User: The target is a helix-turn-helix domain-containing protein from Streptosporangiaceae.

Target sequence: MWREETTVNATLRLRKDELAKHRVRAGLKTEGDLAAAMGADRGTVNRVMRGRAKPSQDFIASLMAALNDDVAFGDIWEVIPADSGESHR

Starting antibody, with each chain numbered sequentially: VH: EVQLVESGGGLVQPGGSLRLSCAASGFTVSDYRMHWVRQAPGKGLEWVASIRTKGGRTSYADSVKGRFTISADTSKNTAYLQMNSLRAEDTAVYYCARNGRLDKKVFSNFLGYWGQGTLVTVSS VL: DIQMTQSPSSLSASVGDRVTITCRASQSIVFVLAWYQQKPGKAPKLLIYSADTLQSGVPSRFSGSRSGTDFTLTISSLQPEDFATYYCQQYFTRPYTFGQGTKVEIK

The predicted pose of the binder on its target:
Amino acid sequence: MWREETTVNATLRLRKDELAKHRVRAGLKTEGDLAAAMGADRGTVNRVMRGRAKPSQDFIASLMAALNDDVAFGDIWEVIPADSGESHR
Amino acid sequence: EVQLVESGGGLVQPGGSLRLSCAASGFTVSDYRMHWVRQAPGKGLEWVASIRTKGGRTSYADSVKGRFTISADTSKNTAYLQMNSLRAEDTAVYYCARNGRLDKKVFSNFLGYWGQGTLVTVSS
Amino acid sequence: DIQMTQSPSSLSASVGDRVTITCRASQSIVFVLAWYQQKPGKAPKLLIYSADTLQSGVPSRFSGSRSGTDFTLTISSLQPEDFATYYCQQYFTRPYTFGQGTKVEIK
Repeated sequence: MWREETTVNATLRLRKDELAKHRVRAGLKTEGDLAAAMGADRGTVNRVMRGRAKPSQDFIASLMAALNDDVAFGDIWEVIPADSGESHR
Repeated sequence: EVQLVESGGGLVQPGGSLRLSCAASGFTVSDYRMHWVRQAPGKGLEWVASIRTKGGRTSYADSVKGRFTISADTSKNTAYLQMNSLRAEDTAVYYCARNGRLDKKVFSNFLGYWGQGTLVTVSS
Repeated sequence: DIQMTQSPSSLSASVGDRVTITCRASQSIVFVLAWYQQKPGKAPKLLIYSADTLQSGVPSRFSGSRSGTDFTLTISSLQPEDFATYYCQQYFTRPYTFGQGTKVEIK
């Protein structure tokens, strides 16, 4: 289950280039291959990869397990302040 | 039942070498990440090294990089820590640990299972 | 490296007291934090992972919470068997650093 901070807004950004490297090492050449290895809906994978959906805790856990590599959470996920760009200027 | 049994600790002089073993039962080491964590007498815990045996990728704390080597032998279901160029500050109880579990619902790089530890004393 | 600053270093409390232990990360680790209990002469034991999820078999009097980079372990009603040293650990990025520990003593 993904949770947002109540006092400091932050969001996770997928490190796409790093994921691609580890995905290739795991033999997961397509997003369909990745979805299958994760046991995840392909549409959900597509939306998260495109930045159109926030990843759930289950999504993150399944992704990290599918890579089958010595990866840390921060190797794949970058923390970005969620409110840093909000401005009407 | 998951069990981890460390062995190979002892007294060694500075500059010496020692190899620690972590015999695993109740799981296959190639399916998990294995870690070494140490604790100097009266001090806190310090992560030392990890290995994902499938693929053979390793990581080390800066304090041991270049001197220690983590490895695994899947035929013996055992992880190892080769310690070279030992220093007095390496004196500690060394724990072997396995990550929680790799499953599709929980990111599991936390240390769910620990051995009893083995004491390494580096002294002249 | 991510520094984990734990407070207090020690505390004394009575059976039945509510005890809180705080761990601060030097940068965001989101929820990627575990708590461990270590009794004298024993290996550490996992209590909580993902900041607030109890490991199987851990009594419900233990709970974890997060506010930004501040993480809290709470024991709602301290029991005699809770006399131990408690450690937090971030597992967000290598090296997977621990806090320095909090020793809980029974008055």

Expert: Every structure here, and every gain, loss or lack of change in binding, is computed rather than measured.

User: What happens with tyrosine in place of VH Asp103 and isoleucine in place of VH Val106?

Expert: This mutant is predicted to weaken binding greatly. Both original CDR-H3 residues graze target Ala61, and Asp103 also brushes Ala65. Larger side chains may crowd that helix, but the mutant has no reliable pose to confirm it. The starting design remains the parent.

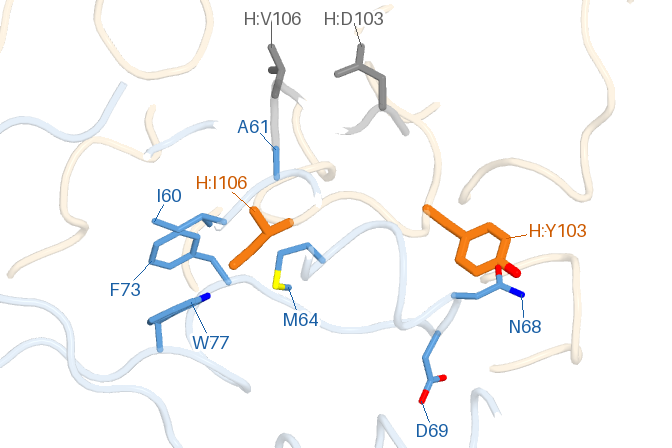
VH Tyr103 and Ile106 overlaid on the parent's pose near target Ala61 and Met64, with old side chains gray, new ones orange and target residues blue. Throughout, dashed lines are the polar contacts of just the one model drawn; a bond that most other predictions lack is treated as absent in the text.

User: How about isoleucine in place of VH Arg57, arginine in place of VH Lys104 and glutamine in place of VH Asn109?

Expert: Together they are predicted to strengthen binding, making this the new parent. In CDR-H2, Ile57 removes a positive charge near target Arg25 and packs against Arg25 and Asp70. Arg104 trades packing on target Met38 and Ser62 for packing on Ala65 and a hydrogen bond to the Ala37 backbone. Gln109 keeps the bond to the target's Val71 backbone and reaches that of Asp69 too. Less repulsion and longer hydrogen-bond donors could both help.

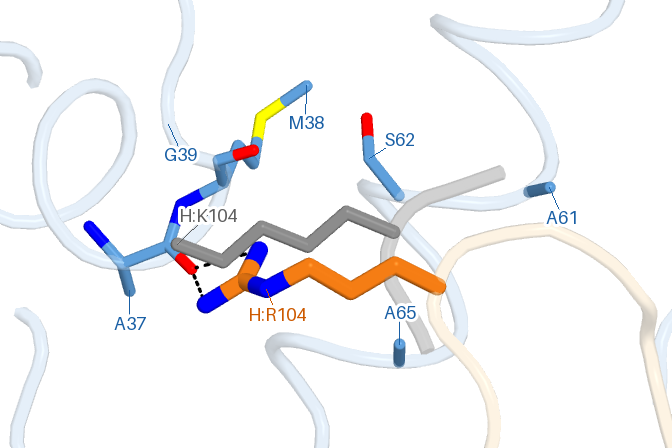
Arginine in place of VH Lys104, beside target Ala37, Met38 and Ala65.

User: And tryptophan in place of VL Phe92, with isoleucine in place of VL Arg94?

Expert: Predicted binding weakens. In CDR-L3, Trp92 retains the contacts with target Phe73, Gly74 and Val79 and adds Trp77. But Ile94 loses arginine's salt bridge to target Asp75 and most of its contact with Ala72, which may outweigh the extra packing.

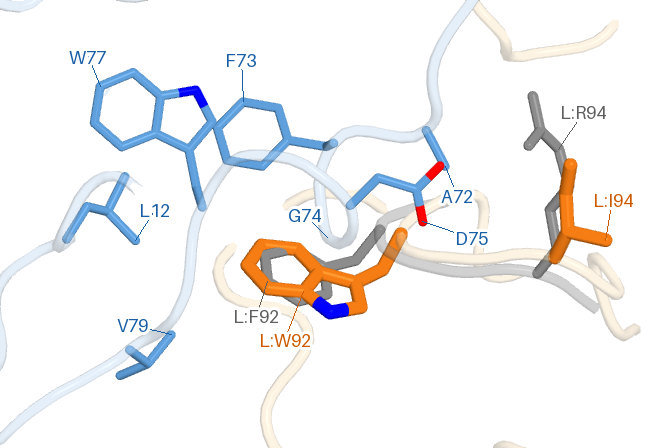
VL Trp92 and Ile94 near target Phe73, Asp75 and Trp77.

User: What about arginine in place of VL Phe92 and lysine in place of VL Arg94?

Expert: These are predicted to weaken binding sharply, leaving no dependable pose. Lysine preserves the charge at 94, whereas Arg92 puts a charge where a ring lay against target Phe73 and Val79, probably a poor match.

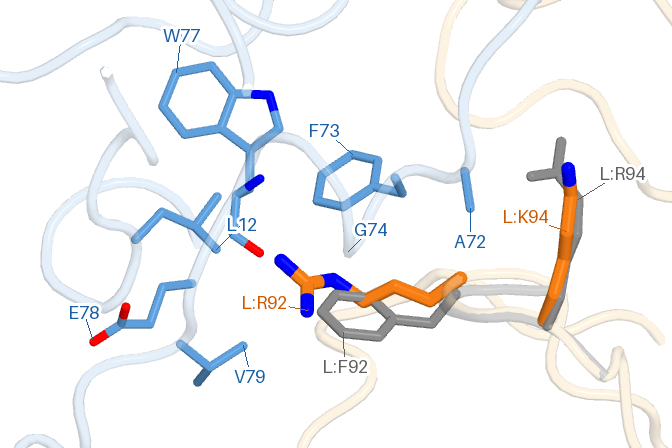
VL Arg92 and Lys94 overlaid on the parent's pose near target Phe73 and Val79.

User: Suppose we put arginine in place of VL Ser50 and serine in place of VL Thr93?

Expert: The pair is predicted to weaken binding. Ser50 in CDR-L2 has no stable contact, and arginine only skims target Gln57. Ser93, like threonine, just brushes target Ala72. VH Ile57 loses its packing on target Arg25, but the local contacts explain little.

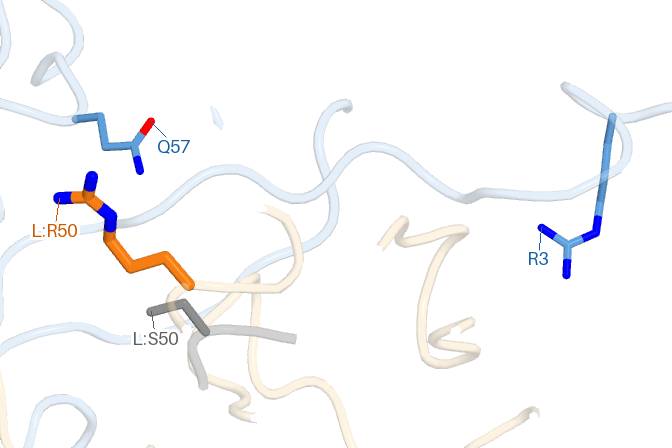
Arginine in place of VL Ser50, with target Arg3 and Gln57.

User: Glutamate in place of VH Asp103 and tyrosine in place of VH Arg104?

Expert: A large weakening is predicted, and the pose is unresolved. Asp103 hardly meets the target, while Arg104 bonds to its Ala37 backbone, a role a rigid ring may fill poorly.

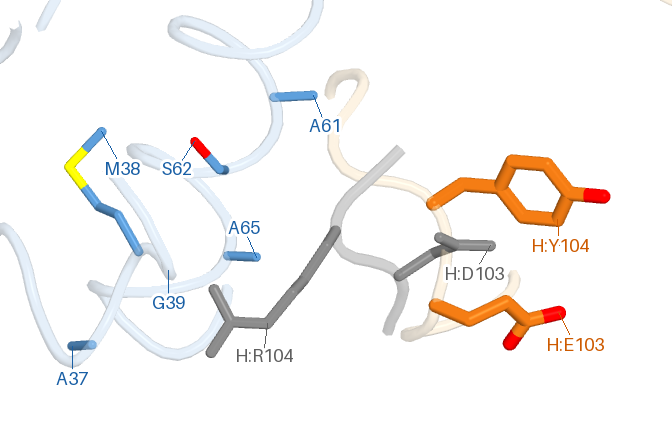
VH Glu103 and Tyr104 overlaid on the parent's pose near target Ala37 and Ala65.

User: What do isoleucine in place of VL Asp52 and threonine in place of VL Phe92 do?

Expert: They are expected to weaken binding greatly, with no trustworthy pose. Isoleucine cannot keep Asp52's salt bridge to target Arg3, and threonine is probably too small to cover target Phe73 and Val79.

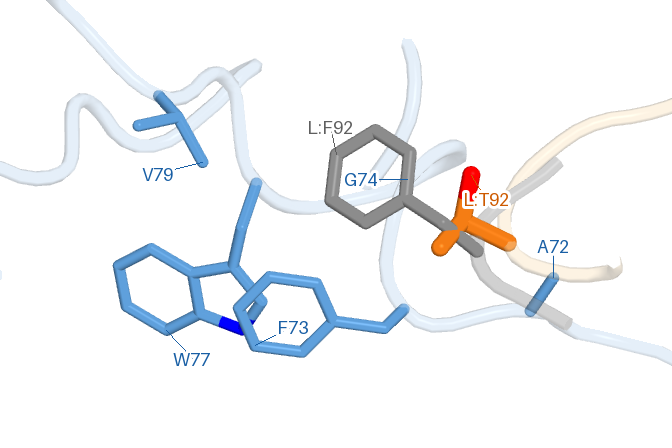
Threonine in place of VL Phe92, near target Phe73, Gly74 and Val79.

User: Take tyrosine in place of VH Asp103 with arginine in place of VH Gln109.

Expert: Predicted binding is far weaker, and the placement is uncertain. Arginine may be too long for Gln109's bonds to the target backbone at Asp69 and Val71. Tyr103 also appears in the first mutant, so either mutation could be responsible.

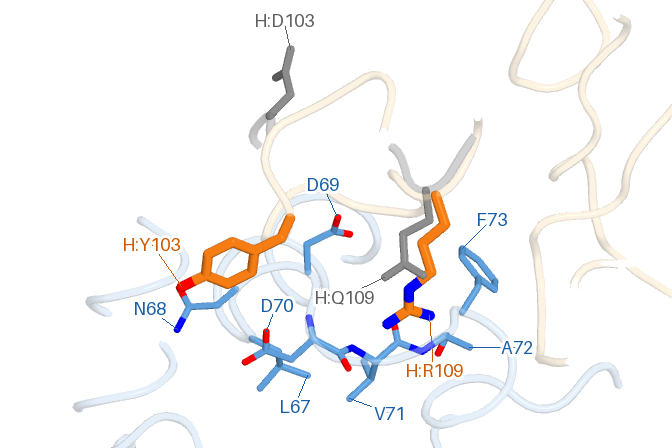
VH Tyr103 and Arg109 overlaid on the parent's pose near target Asp69 and Val71.

User: How do glycine in place of VH Leu102 and leucine in place of VH Arg104 fare?

Expert: They are predicted to weaken binding severely, without a credible pose. Glycine removes the side chain resting on target Asp69 and may loosen CDR-H3, while leucine's side chain cannot bond to the target's Ala37 backbone.

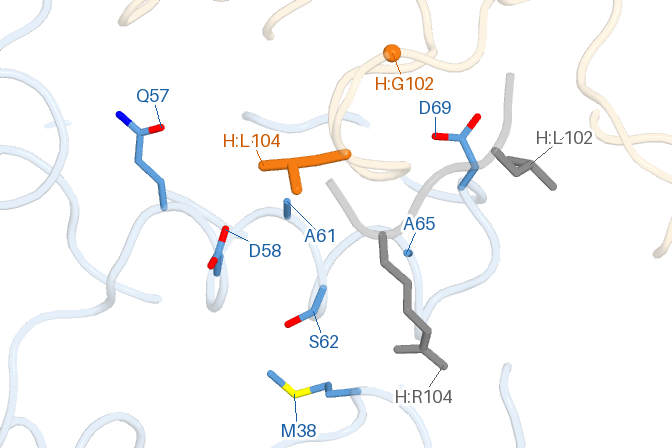
VH Gly102 and Leu104 overlaid on the parent's pose near target Met38, Ala65 and Asp69.

User: Consider tyrosine in place of VH Arg104, serine in place of VL Asp52 and leucine in place of VL Phe92.

Expert: The prediction is much weaker binding, with no settled pose. The mutant gives up the arginine bonding to target Ala37, the charge pairing with Arg3 and the ring against Phe73, and their costs cannot be separated.

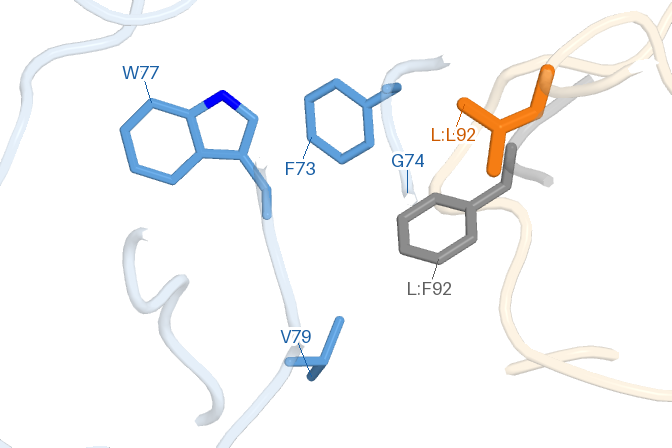
Leucine in place of VL Phe92, near target Phe73 and Val79.

User: What about histidine in place of VH Arg104, arginine in place of VH Lys105 and aspartate in place of VH Gln109?

Expert: This is predicted to weaken binding greatly. Arg105 grazes target Asp58 and Ala61 as lysine does, but His104 and Asp109 lose steady contact with the target. Histidine is shorter, and aspartate cannot donate hydrogen bonds to backbone carbonyls, which may explain it.

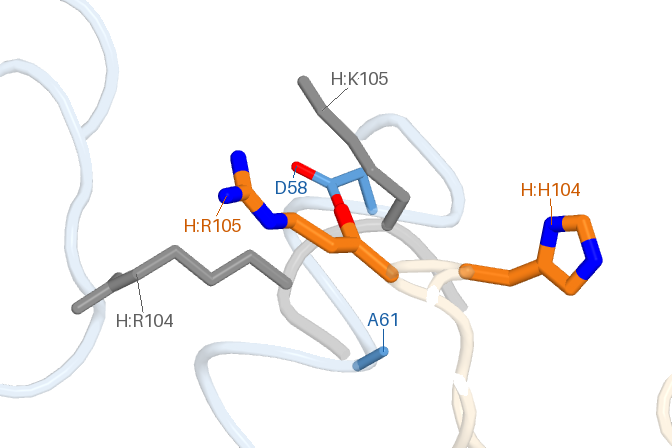
VH His104 and Arg105 near target Asp58 and Ala61, with the parent overlaid on the mutant's pose.

User: And asparagine in place of VH Arg52, with lysine in place of VH Leu102?

Expert: These are predicted to strengthen binding and are carried forward. Arg52 bonds to the target's Asn68 backbone, whereas Asn52 bonds to and packs against Asp70. Lys102 touches target Asp69 less than leucine does. VH Arg33 gains a salt bridge to target Asp70, so the shorter residue at 52 may let this acidic loop settle better.

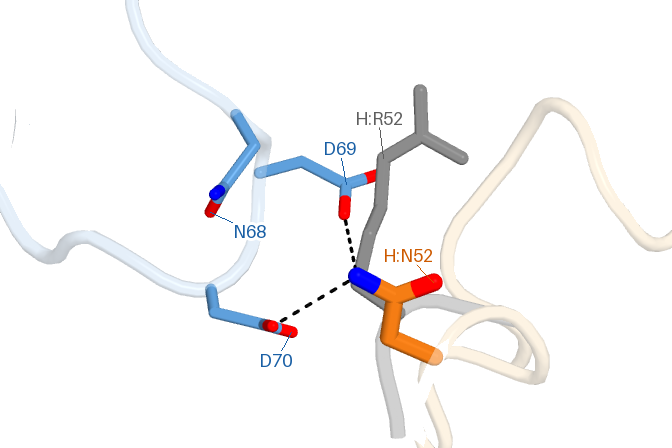
Asparagine in place of VH Arg52, beside target Asn68, Asp69 and Asp70.

User: Isoleucine in place of both VH Val106 and VL Ser28?

Expert: Binding is predicted to weaken sharply, with no reliable pose. Val106 skims target Ala61 and Ala65, and Ser28 in CDR-L1 rests on target Val79. Both mutants carrying Ile106 fare poorly, suggesting limited room, though neither isolates it.

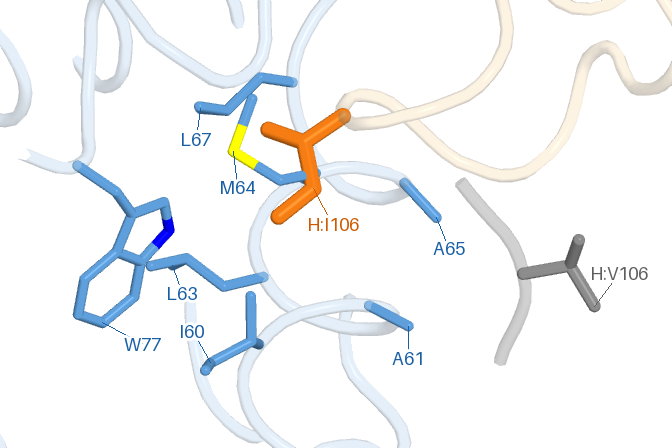
Isoleucine in place of VH Val106, overlaid on the parent's pose near target Ala61, Met64 and Ala65.

User: What follows from asparagine in place of VH Tyr32 and tyrosine in place of VL Phe92?

Expert: Weaker binding is predicted. Asn32 in CDR-H1 loses a glancing contact with target Asp69. Tyr92 gains a bond to the target's Trp77 backbone but loses Val79 packing and the backbone bond with Phe73, so the hydroxyl may shift the ring. VH Arg33 also loses its salt bridge to target Asp70, although VH Lys102 gains one to Asp69.

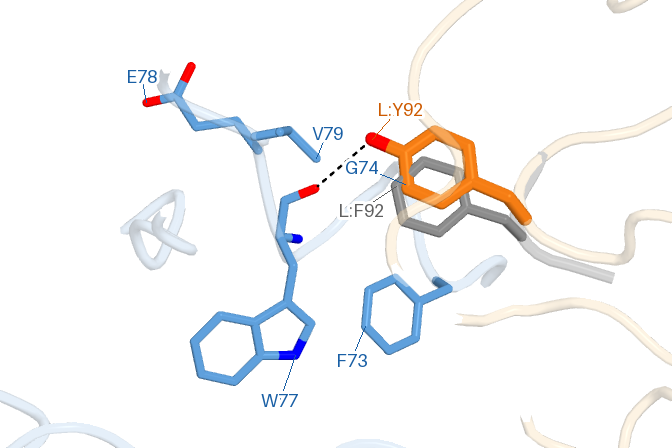
Tyrosine in place of VL Phe92, near target Phe73, Trp77 and Val79.

User: How about serine in place of VH Thr53 and alanine in place of VH Gly112?

Expert: The mutant is predicted to strengthen binding and becomes the parent. Neither position steadily contacts the target before or after, so the effect is probably indirect, perhaps through loop shape. VH Lys102 gains bonds to the target backbone at Ala65 and Leu67, and VH Arg33 packs on target Asp70 as VH Asn52 releases it.

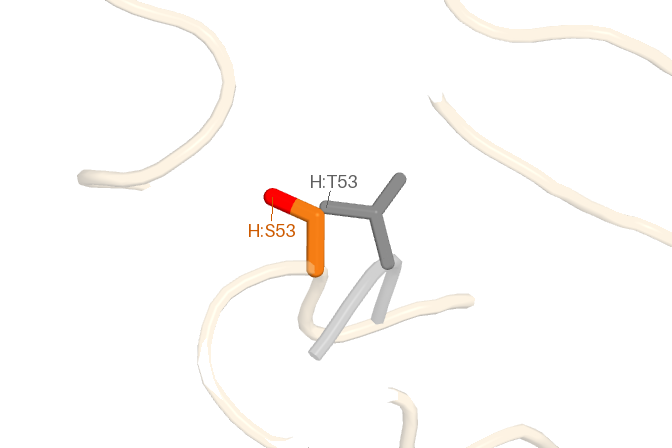
Serine in place of VH Thr53, with no target residue close enough to draw.

User: Glutamate in place of VH Arg101, with serine in place of VL Thr93?

Expert: This is predicted to weaken binding. Position 101 has no lasting target contact either way, and Ser93 still grazes target Ala72. However, VH Lys102 and Arg104 lose their bonds to the target backbone. Charge reversal may disturb CDR-H3, though Ser93 also appears in an earlier unfavorable mutant.

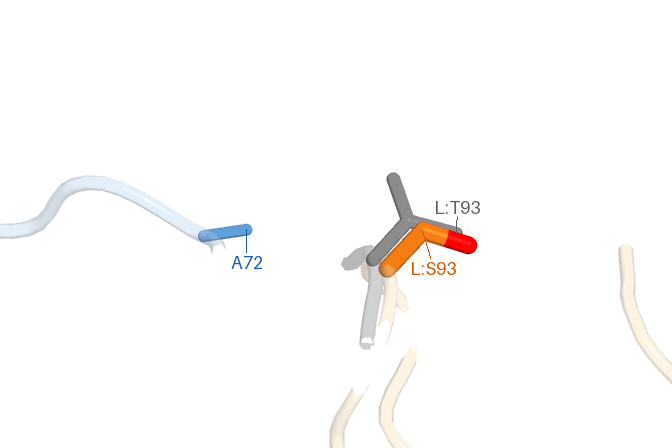
Serine in place of VL Thr93, beside target Ala72.

User: What about tryptophan in place of VL Val30 and tyrosine in place of VL Phe31?

Expert: They are predicted to strengthen binding and are kept. In CDR-L1, Val30 packs only on target Leu12, while Trp30 also spans Ala10, Thr11, Phe73 and Val79. Tyr31 loses phenylalanine's contact with target Phe73. The broad tryptophan ring plausibly more than compensates on this largely hydrophobic patch.

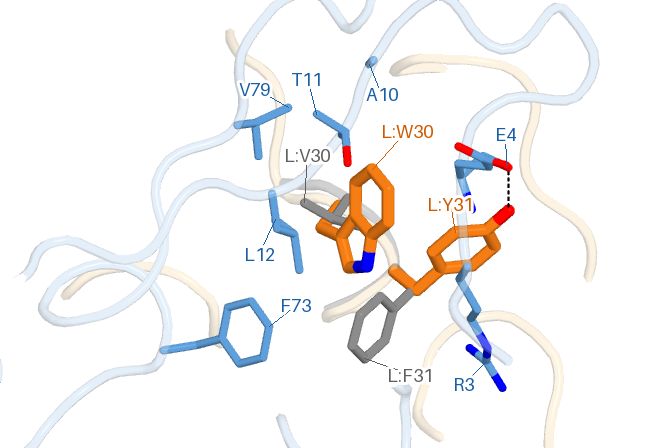
VL Trp30 and Tyr31 near target Ala10, Leu12, Phe73 and Val79.

User: Which design is best overall?

Expert: That last mutant, which has a confidently modelled interface and is predicted to bind far more strongly than the starting antibody.

Its sequence: VH: EVQLVESGGGLVQPGGSLRLSCAASGFTVSDYRMHWVRQAPGKGLEWVASINSKGGITSYADSVKGRFTISADTSKNTAYLQMNSLRAEDTAVYYCARNGRKDRKVFSQFLAYWGQGTLVTVSS VL: DIQMTQSPSSLSASVGDRVTITCRASQSIWYVLAWYQQKPGKAPKLLIYSADTLQSGVPSRFSGSRSGTDFTLTISSLQPEDFATYYCQQYFTRPYTFGQGTKVEIK

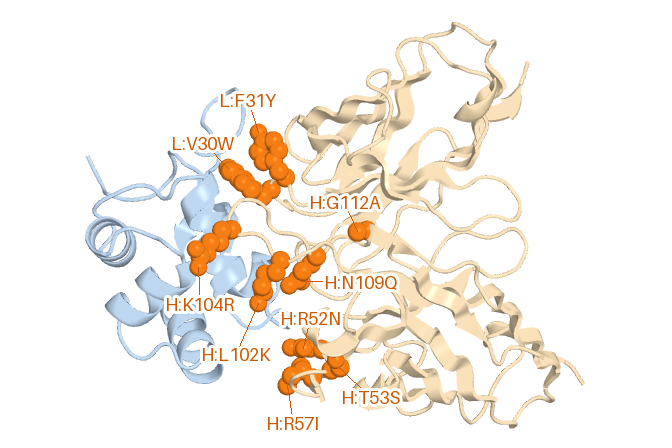
The final complex, with the target pale blue, the antibody pale orange and side chains that differ from the start as orange spheres.

User: What does this target want from a binder?

Expert: The predictions favor aromatic cover for the target's hydrophobic surface around Leu12, Met64, Ala72, Phe73 and Val79, supplied by VL Trp30, Phe92 and Tyr96 and VH Phe107. They favor long hydrogen-bond donors at VH 102, 104 and 109, where lysine, arginine and glutamine reach the target backbone. Positive VH Arg33 and Lys105 pair with target Asp70 and Asp58, while compact VH Asn52 and VL Arg94 also engage the acidic loop at Asp69 and Asp70.

They argue against a positive charge at VH 57 near target Arg25, extra bulk at VH 103 and 106, and replacing VH Arg104, VH Gln109 or VL Phe92. Since every mutant combines mutations, these preferences for individual positions remain inferences.